# Fitting a minibinder to a bacterial DUF5069 protein

A tyrosine on a target helix, flanked by other aromatic and aliphatic side chains, marks this site on a bacterial DUF5069 domain-containing protein. The starting design, a 93-residue minibinder, lays its first helix against it. Every structure and change in binding here is computed, not measured.

Target: MENLDKVRLLAPDLRDGKDFPRSPRETLAGYVIAARVVDKCRADLAGWLGEYGTNCPLDRVWLDFAEIDYDELRGFLATGASDEQVEEWIRERAKQKTAEEIVPWNNQQRDRRLSDVPVELQVFMEGYVKQFVPRNKVVYTLFDIYDYEEQRA

Starting binder: GERRRRRRRRSMLDLFLEIFELYEDPEFRNLLAEFIRAKSSDNPFFSSSASFSDDDFVFPFEDDNGRVLYFPLNESIQDEIRELIQEFRKKKQ

Computed backbone of the complex, before any changes:
């Protein structure tokens, strides 16, 4: 099986709202955001990225913390690596990080609230939320926006 | 269409995060304020916030002098801000 065929068996089809990447809340190798980054990278390799962008500001929050170069991750994913293989690859790069370092970082990301950004950005996001988030949902955190837009909660 | 609306939504959220990442840098805040001021002098972008609904994409910005500027974030303006961010990051290298 060629590498692209293996990637396509694993990649979500992110075009036209068909599928979504995993929630930023989902963990991979113990890190929030990471599963989402992997999904978007697989989709990009498959030609199925659609409206999403890779190596975006949210992705960099995890990549910088884990000290992972995006292009190296992409090269590994291009081999058709499974989630299990990717987790091992990630752990090898981050072996100096302990649960006592990762878990509080995860919680910090989970707790990033819109009310904690500068007021100008809060006003901007009020318009965004009212237009793109269902009216019956209350948004508190950045991660809420992704999950509501992608119909997970 | 629907694809264009989804692309616009995704790119706006990424733009928000880009601005948020840079917003603590006073040099970036001043650059953004100068951009907004230049646009508002040529256009009715600025005005009382009473002219905008809650659903409008309006970016209020307070510069280092305490002046608050408002302008709508249409697609063209968003693209210009993306270019501004790109230039700012290059200058910081």
């Amino acid at each position: 099986m060629e590498n692209l065929d293996k990637v396509r068996l694993l990649a979500p089809d992110l075009r036209d709202g068909k599928d979504f990447p995993r929630s930023p809340r989902e963990t991979l190798a113990g890190y929030v955001i990471a599963a989402r980054v992997v999904d978007k990278c697989r989709a990009d390799l498959a030609g199925w990225l659609g409206e999403y962008g890779t190596n975006c500001p949210l992705d960099r929050v995890w990549l910088d913390f884990a000290e992972i170069d995006y292009d190296e991750l992409r090269g590994f994913l291009a081999t058709g690596a499974s989630d299990e293989q990717v987790e091992e690859w990630i752990r090898e790069r981050a072996k100096q990080k302990t649960a006592e370092e990762i878990v509080p970082w995860n919680n910090q990301q989970r707790d990033r609230r819109l009310s904690d950004v500068p007021v100008e950005l809060q006003v901007f996001m009020e318009g965004y939320v009212k237009q793109f988030v269902p009216r019956n949902k209350v948004v508190y955190t950045l991660f809420d926006i992704y999950d509501y837009e992608e119909q997970r909660a | 269409g629907e694809r264009r609306r989804r692309r616009r939504r995704r790119s706006m959220l990424d733009l928000f995060l880009e601005i948020f990442e840079l917003y603590e840098d006073p040099e970036f805040r001043n650059l953004l304020a100068e951009f907004i001021r230049a646009k508002s002098s040529d256009n009715p972008f600025f005005s009382s916030s009473a002219s905008f609904s809650d659903d409008d994409f309006v970016f209020p910005f307070e510069d280092d002098n305490g002046r608050v500027l408002y302008f709508p974030l249409n697609e063209s303006i968003q693209d210009e801000i993306r270019e501004l961010i790109q230039e700012f990051r290059k200058k910081k290298q």

Each trial alters the template, meaning the best design so far. Substituted residues are the binder's, and the residues they touch are the target's.

## The first helix and the aromatic patch

Problem: Binder Arg9 packs on Tyr128 and Phe132, hydrogen-bonds to Tyr128 through backbone and pairs with Glu149; Ile19 touches Leu121. Does Arg9Asn + Ile19Asn weaken binding?

Solution: Yes, predicted binding is far weaker, with no reliable pose. Short, polar asparagine probably replaces neither arginine's reach nor isoleucine's nonpolar surface.

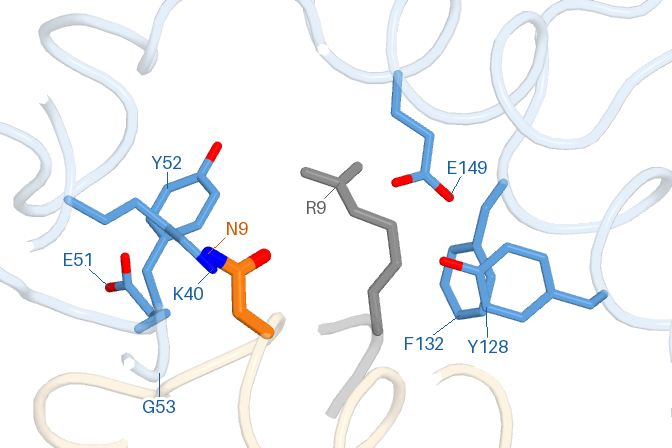
Arg9Asn, overlaid on the earlier pose near target Tyr128, Phe132 and Glu149, with the old side chain gray, the new orange and the target blue. Each close-up shows one of several predicted models, with close polar atoms joined by dashes; the discussion ignores those that don't recur across predictions.

Problem: Besides Arg9's contacts, binder Leu17 meets Pro57 and Leu142, Glu21 grazes Arg60, and Val58 brushes Val123 and Phe124. Does Arg9Met + Leu17Phe + Glu21Trp + Val58Trp leave affinity intact?

Solution: No, predicted affinity drops steeply, and the binder's placement is uncertain. Lost charge or added bulk could be responsible.

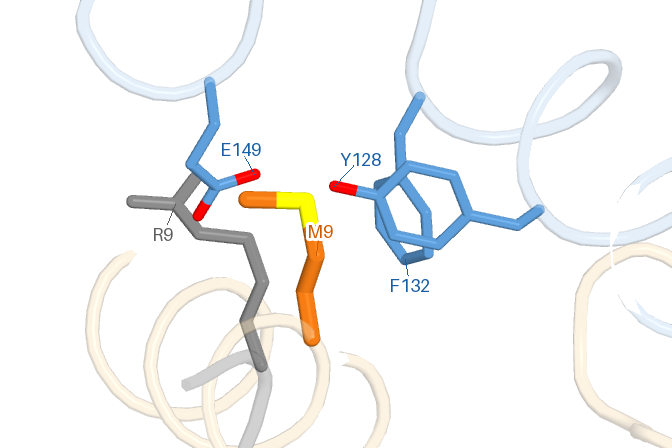
Arg9Met beside target Tyr128, Phe132 and Glu149.

Problem: Binder Leu13 touches Tyr128 and Tyr146, while Phe57 covers Gly127, Tyr128, Gln131 and Phe132. Which way, if any, does Leu13Met + Phe57Val move binding?

Solution: Upward, in the prediction, and this becomes the template. Met13 also reaches Met125 and Ile145, while Val57 rests on Phe124 and Gly127. Flexible methionine may fill this hydrophobic patch better, though either substitution could contribute.

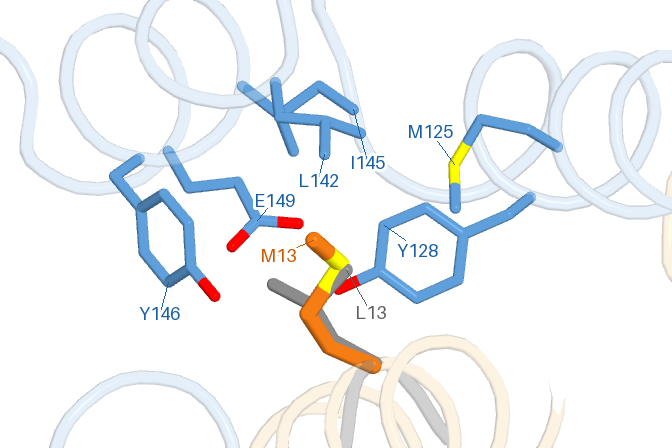
Leu13Met among target Met125, Tyr128, Ile145 and Tyr146.

## The loops and the Leu121 surface

Problem: Binder Ser48 has no lasting contact, and Leu73 leans on Phe124. Would Ser48Thr + Leu73Met strengthen the grip?

Solution: No, modelled binding stays roughly level, so the template stands. Thr48 remains unengaged and Met73 still meets Phe124, as might be expected of conservative swaps.

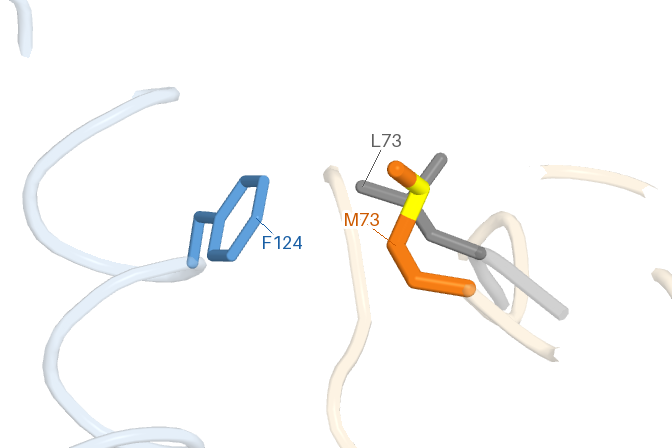
Leu73Met beside target Phe124.

Problem: Binder Ile19 touches Leu121; Tyr23 packs on Pro118, Glu120 and Leu121, hydrogen-bonding to Glu120. Binder Phe52 is unengaged, and Asp56 skims Gly127 and Gln131. Is binding better or worse with Ile19Leu + Tyr23Phe + Phe52Tyr + Asp56Glu?

Solution: Better, as computed, and all four carry forward. Leu19 adds Phe124, and Phe23 keeps its packing without the hydrogen bond, suggesting that the ring matters more than the hydroxyl. The binder's Tyr52 and Glu56 only graze the target. Individual contributions are unresolved.

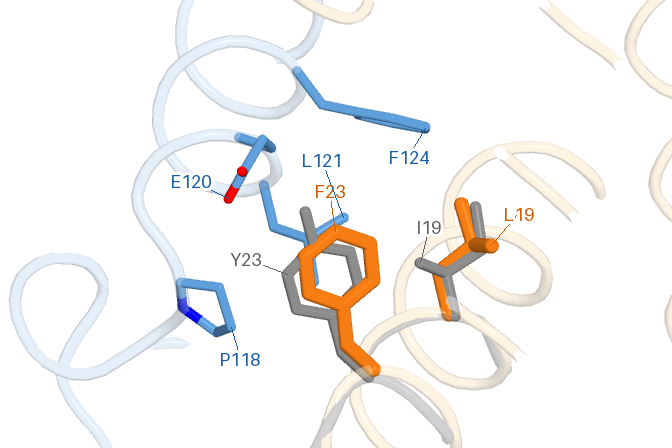
Tyr23Phe and Ile19Leu against target Pro118, Glu120, Leu121 and Phe124.

## Along the first helix

Problem: Binder Phe16 nestles among Val117, Leu121, Phe124, Met125 and Leu142; Glu21 makes no steady contact. Does Phe16His + Glu21Tyr weaken binding?

Solution: Yes, the predicted loss is large, and no dependable pose emerges. Polar histidine in such an oily pocket is the likelier cause, although it is not tested alone.

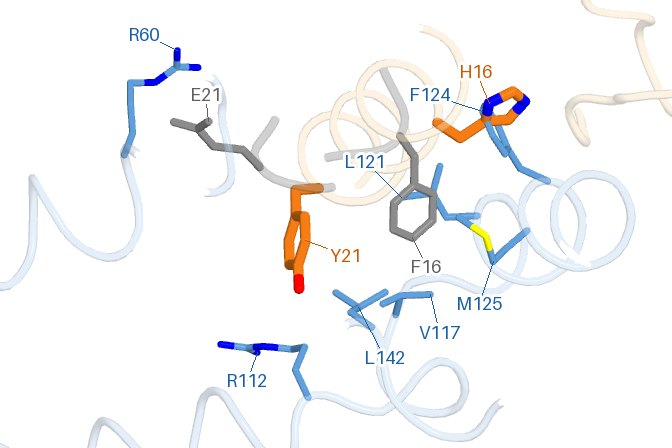
Phe16His and Glu21Tyr, overlaid on the earlier pose near target Arg60, Leu121, Phe124 and Met125.

Problem: Binder Met12 lies on Tyr128 and Phe132. Does Met12Phe preserve affinity?

Solution: Yes, predicted affinity is about the same, and the template keeps methionine. Phe12 meets Phe124, Met125 and Tyr128, with a backbone hydrogen bond to Glu149, but binder Arg5 leaves Gln131 and Phe132. Gains and losses may cancel.

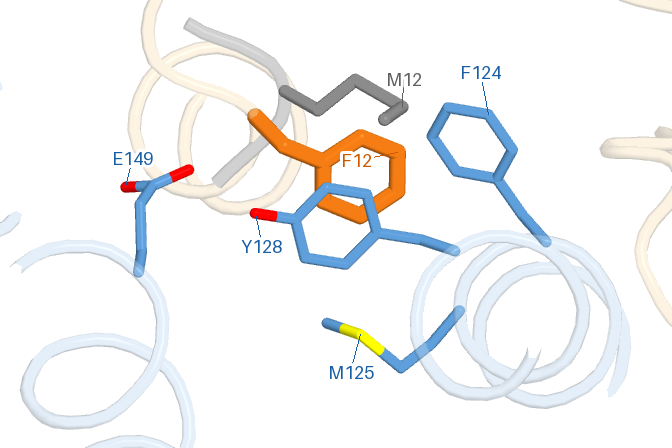
Met12Phe near target Phe124, Met125, Tyr128 and Glu149, with the old binder overlaid on the new pose.

## Charged edges and the Pro118 end

Problem: Binder Glu18 touches Pro57 and forms a salt bridge with Arg60; Asp54 pairs with Lys130 near the like-charged Glu126. Which way does Glu18Leu + Asp54Glu move binding?

Solution: It stays put in the prediction, as does the template. Leu18 keeps Pro57, while Glu54 only brushes Gly127 and Lys130. Both salt bridges vanish, suggesting they contribute little, as is common near solvent.

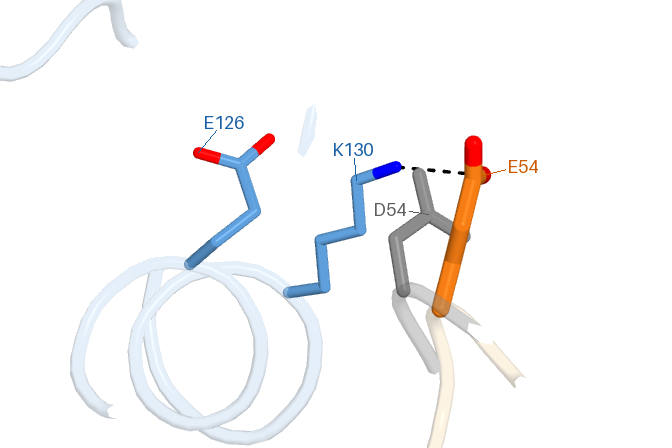
Asp54Glu near target Glu126 and Lys130.

Problem: Binder Glu18 still pairs with Arg60, and Phe23 covers Pro118, Glu120 and Leu121. Would Glu18Arg + Phe23Gly tighten the grip?

Solution: No, the modelled grip is much weaker, and the pose shifts. Arg18 meets target Tyr52, while Gly23 loses contact. Removing the ring probably costs packing, and Arg60 may repel the new arginine.

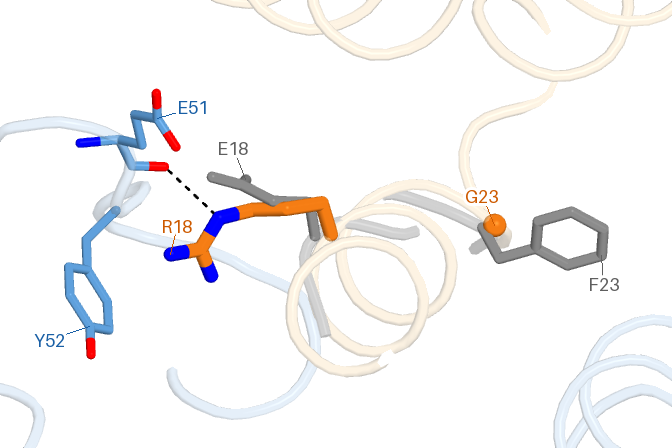
Glu18Arg and Phe23Gly with target Glu51 and Tyr52, the old binder overlaid on the new pose.

Problem: Binder Arg5 packs on Phe132 and hydrogen-bonds to Gln131's backbone; Val58 grazes Val123 and Phe124. Is binding better or worse with Arg5Met + Val58Phe?

Solution: Worse, by prediction. Met5 keeps Phe132 but cannot supply that hydrogen bond, and Phe58 still only skims the target. Binder Val57 also loses Tyr128, so the cause is unclear.

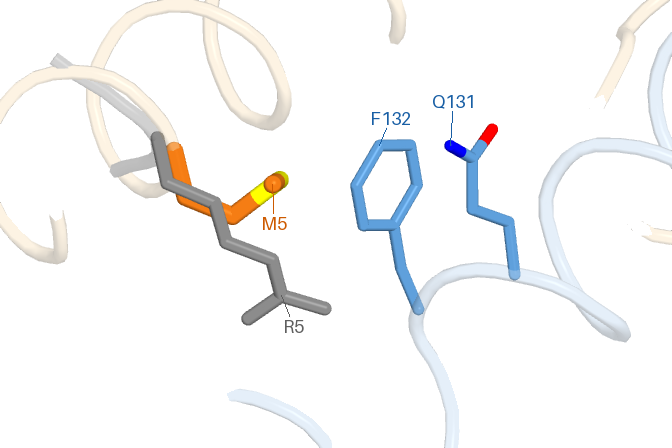
Arg5Met beside target Gln131 and Phe132.

Problem: Binder Arg6 pairs with Asp16 and Glu51, Met12 touches Tyr128 and Phe132, Phe20 contacts Arg112, Val117, Pro118 and Leu121, and Phe59 meets Glu120. Does Arg6Tyr + Met12Ile + Phe20Tyr + Phe59His weaken binding?

Solution: Yes, computed binding falls sharply and the binder shifts. Tyr6 and His59 disengage, Ile12 trades Phe132 for Phe124, and Tyr20 keeps only Val117 and Pro118. Lost charge pairing and a hydroxyl in nonpolar surroundings may both hurt.

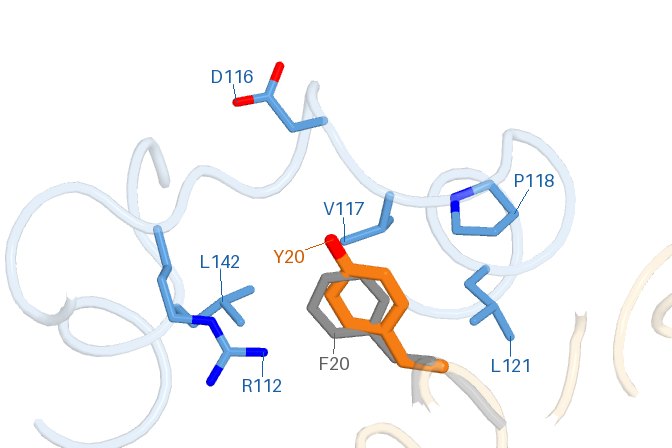
Phe20Tyr near target Arg112, Val117, Pro118 and Leu121.

## Around target Pro57

Problem: Binder Leu17 rests on Pro57 and Leu58. Does Leu17Lys leave affinity intact?

Solution: No, predicted affinity plunges. Lys17 abandons both partners for Tyr146 and approaches the target's positive Arg36. This lone substitution suggests that the position needs an uncharged, hydrophobic side chain.

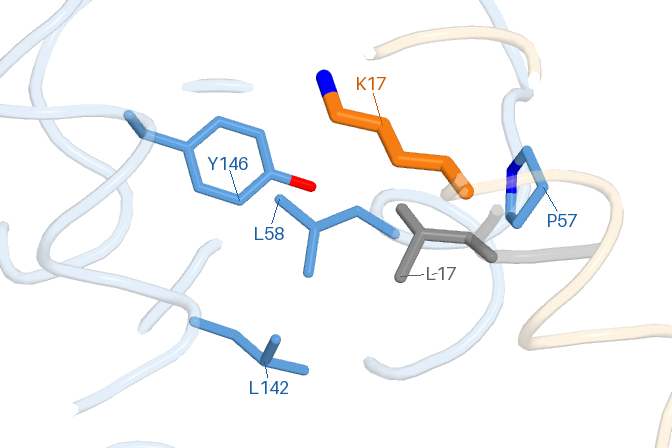
Leu17Lys among target Pro57, Leu58, Leu142 and Tyr146.

Problem: Binder Arg10 touches target Tyr52 and pairs with Glu149; Met13 contacts Met125, Tyr128, Ile145 and Tyr146. Leu17 meets Pro57 and Leu58, and Glu56 skims Gly127 and Gln131. Where does Arg10Ser + Met13Gln + Leu17Met + Glu56Arg move binding?

Solution: Downward, in the model. Met17 and Arg56 keep their predecessors' contacts, but Ser10 loses the salt bridge. Gln13 retains Tyr146 and hydrogen-bonds to Glu149, perhaps a poor exchange for its other hydrophobic partners.

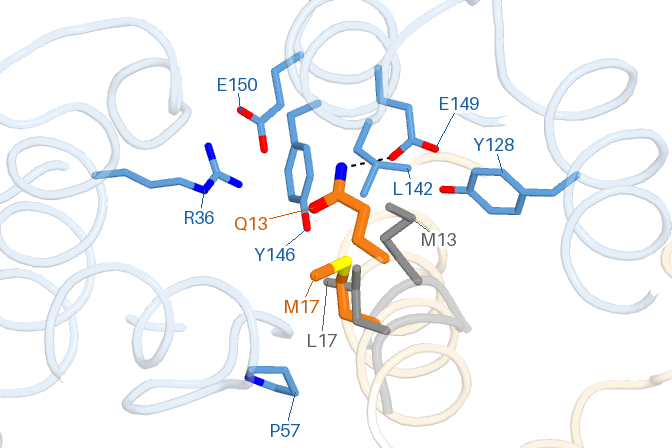
Met13Gln and Leu17Met near target Pro57, Tyr128, Tyr146 and Glu149.

Problem: Binder Asp14 touches Pro57. Would Asp14Gly strengthen the grip?

Solution: No, predicted binding holds about steady, and the template is unchanged. Gly14 loses the contact, but binder Glu21 now reaches Pro57, possibly compensating.

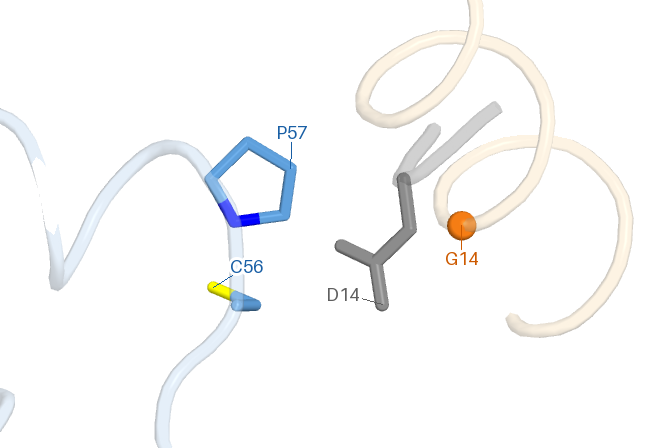
Asp14Gly beside target Cys56 and Pro57.

## The Glu51 loop and the Tyr128 flank

Problem: Binder Arg7 lies against Glu51. Is binding better or worse with Arg7Glu?

Solution: Better, by prediction, and it enters the template. Glu7 still touches Glu51, and binder Arg3 and Arg5 lose contacts, so the interface does not explain the gain. Easing repulsion within the binder's arginine-rich helix is one possibility.

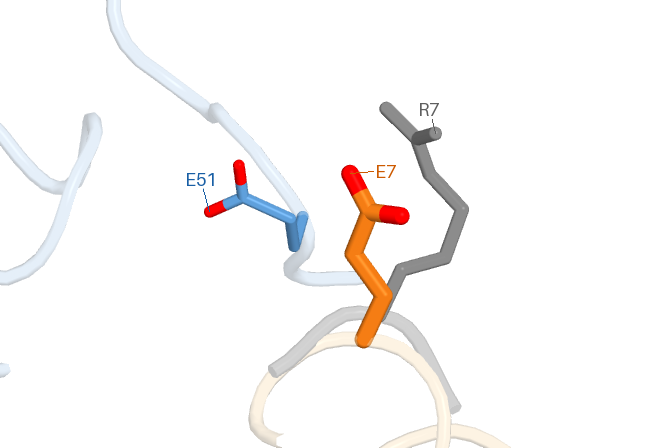
Arg7Glu beside target Glu51.

Problem: Binder Arg9 holds Tyr128 and Phe132, Phe23 covers Pro118, Glu120 and Leu121, Asp54 pairs with Lys130, and Phe59 meets Glu120. Does Arg9Asn + Phe23Gln + Asp54Glu + Phe59Ile weaken binding?

Solution: Yes, predicted binding is far weaker, and no trustworthy pose remains. Asp54Glu is tolerated in an earlier pairing, so suspicion falls on the other three.

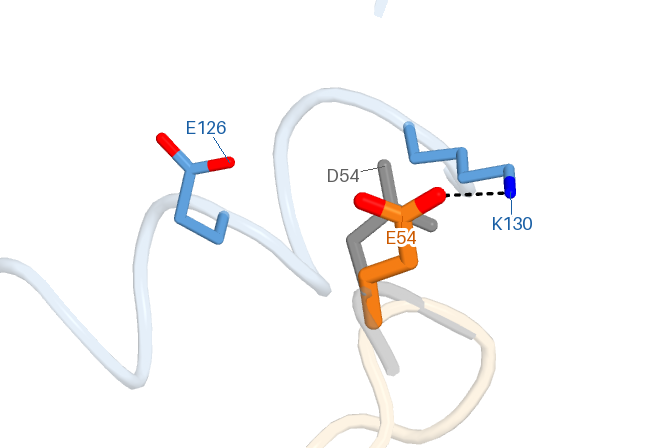
Asp54Glu near target Glu126 and Lys130.

## What the target wants

The best design carries Arg7Glu + Leu13Met + Ile19Leu + Tyr23Phe + Phe52Tyr + Asp56Glu + Phe57Val. It is predicted to bind far better than the start, with a confidently modelled interface.

Final binder: GERRRRERRRSMMDLFLELFELFEDPEFRNLLAEFIRAKSSDNPFFSSSASYSDDEVVFPFEDDNGRVLYFPLNESIQDEIRELIQEFRKKKQ

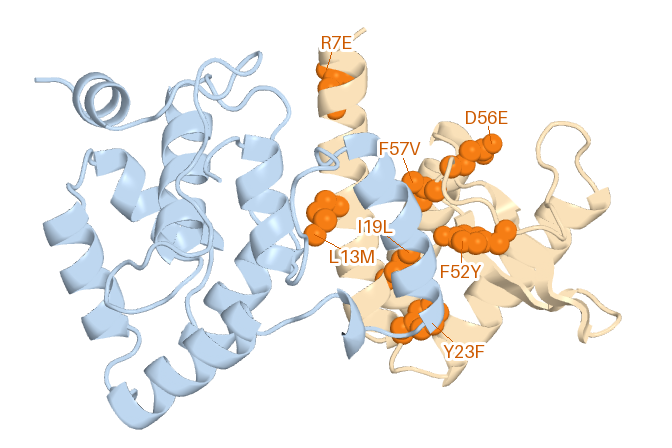
The final complex, with the target pale blue, the binder pale orange and the substituted side chains as orange spheres.

The predictions favor a hydrophobic face on the binder's first helix: Met13 against target Met125, Ile145 and Tyr146; Leu17 on target Pro57 and Leu58; and Phe16, Leu19, Phe20 and Phe23 around target Leu121. They also favor keeping binder Arg9 on target Tyr128 and Phe132, since every variant replacing it loses a reliable pose, though always alongside other substitutions.

At the binder's edges, glutamate is preferred to arginine at position 7, while positions 12, 14, 18, 54 and 73 accept some change. The clearest thing to avoid is lysine at binder position 17. Polar replacements on the hydrophobic face, and loss of the ring at position 23, also look unfavorable, although that evidence comes from combined substitutions.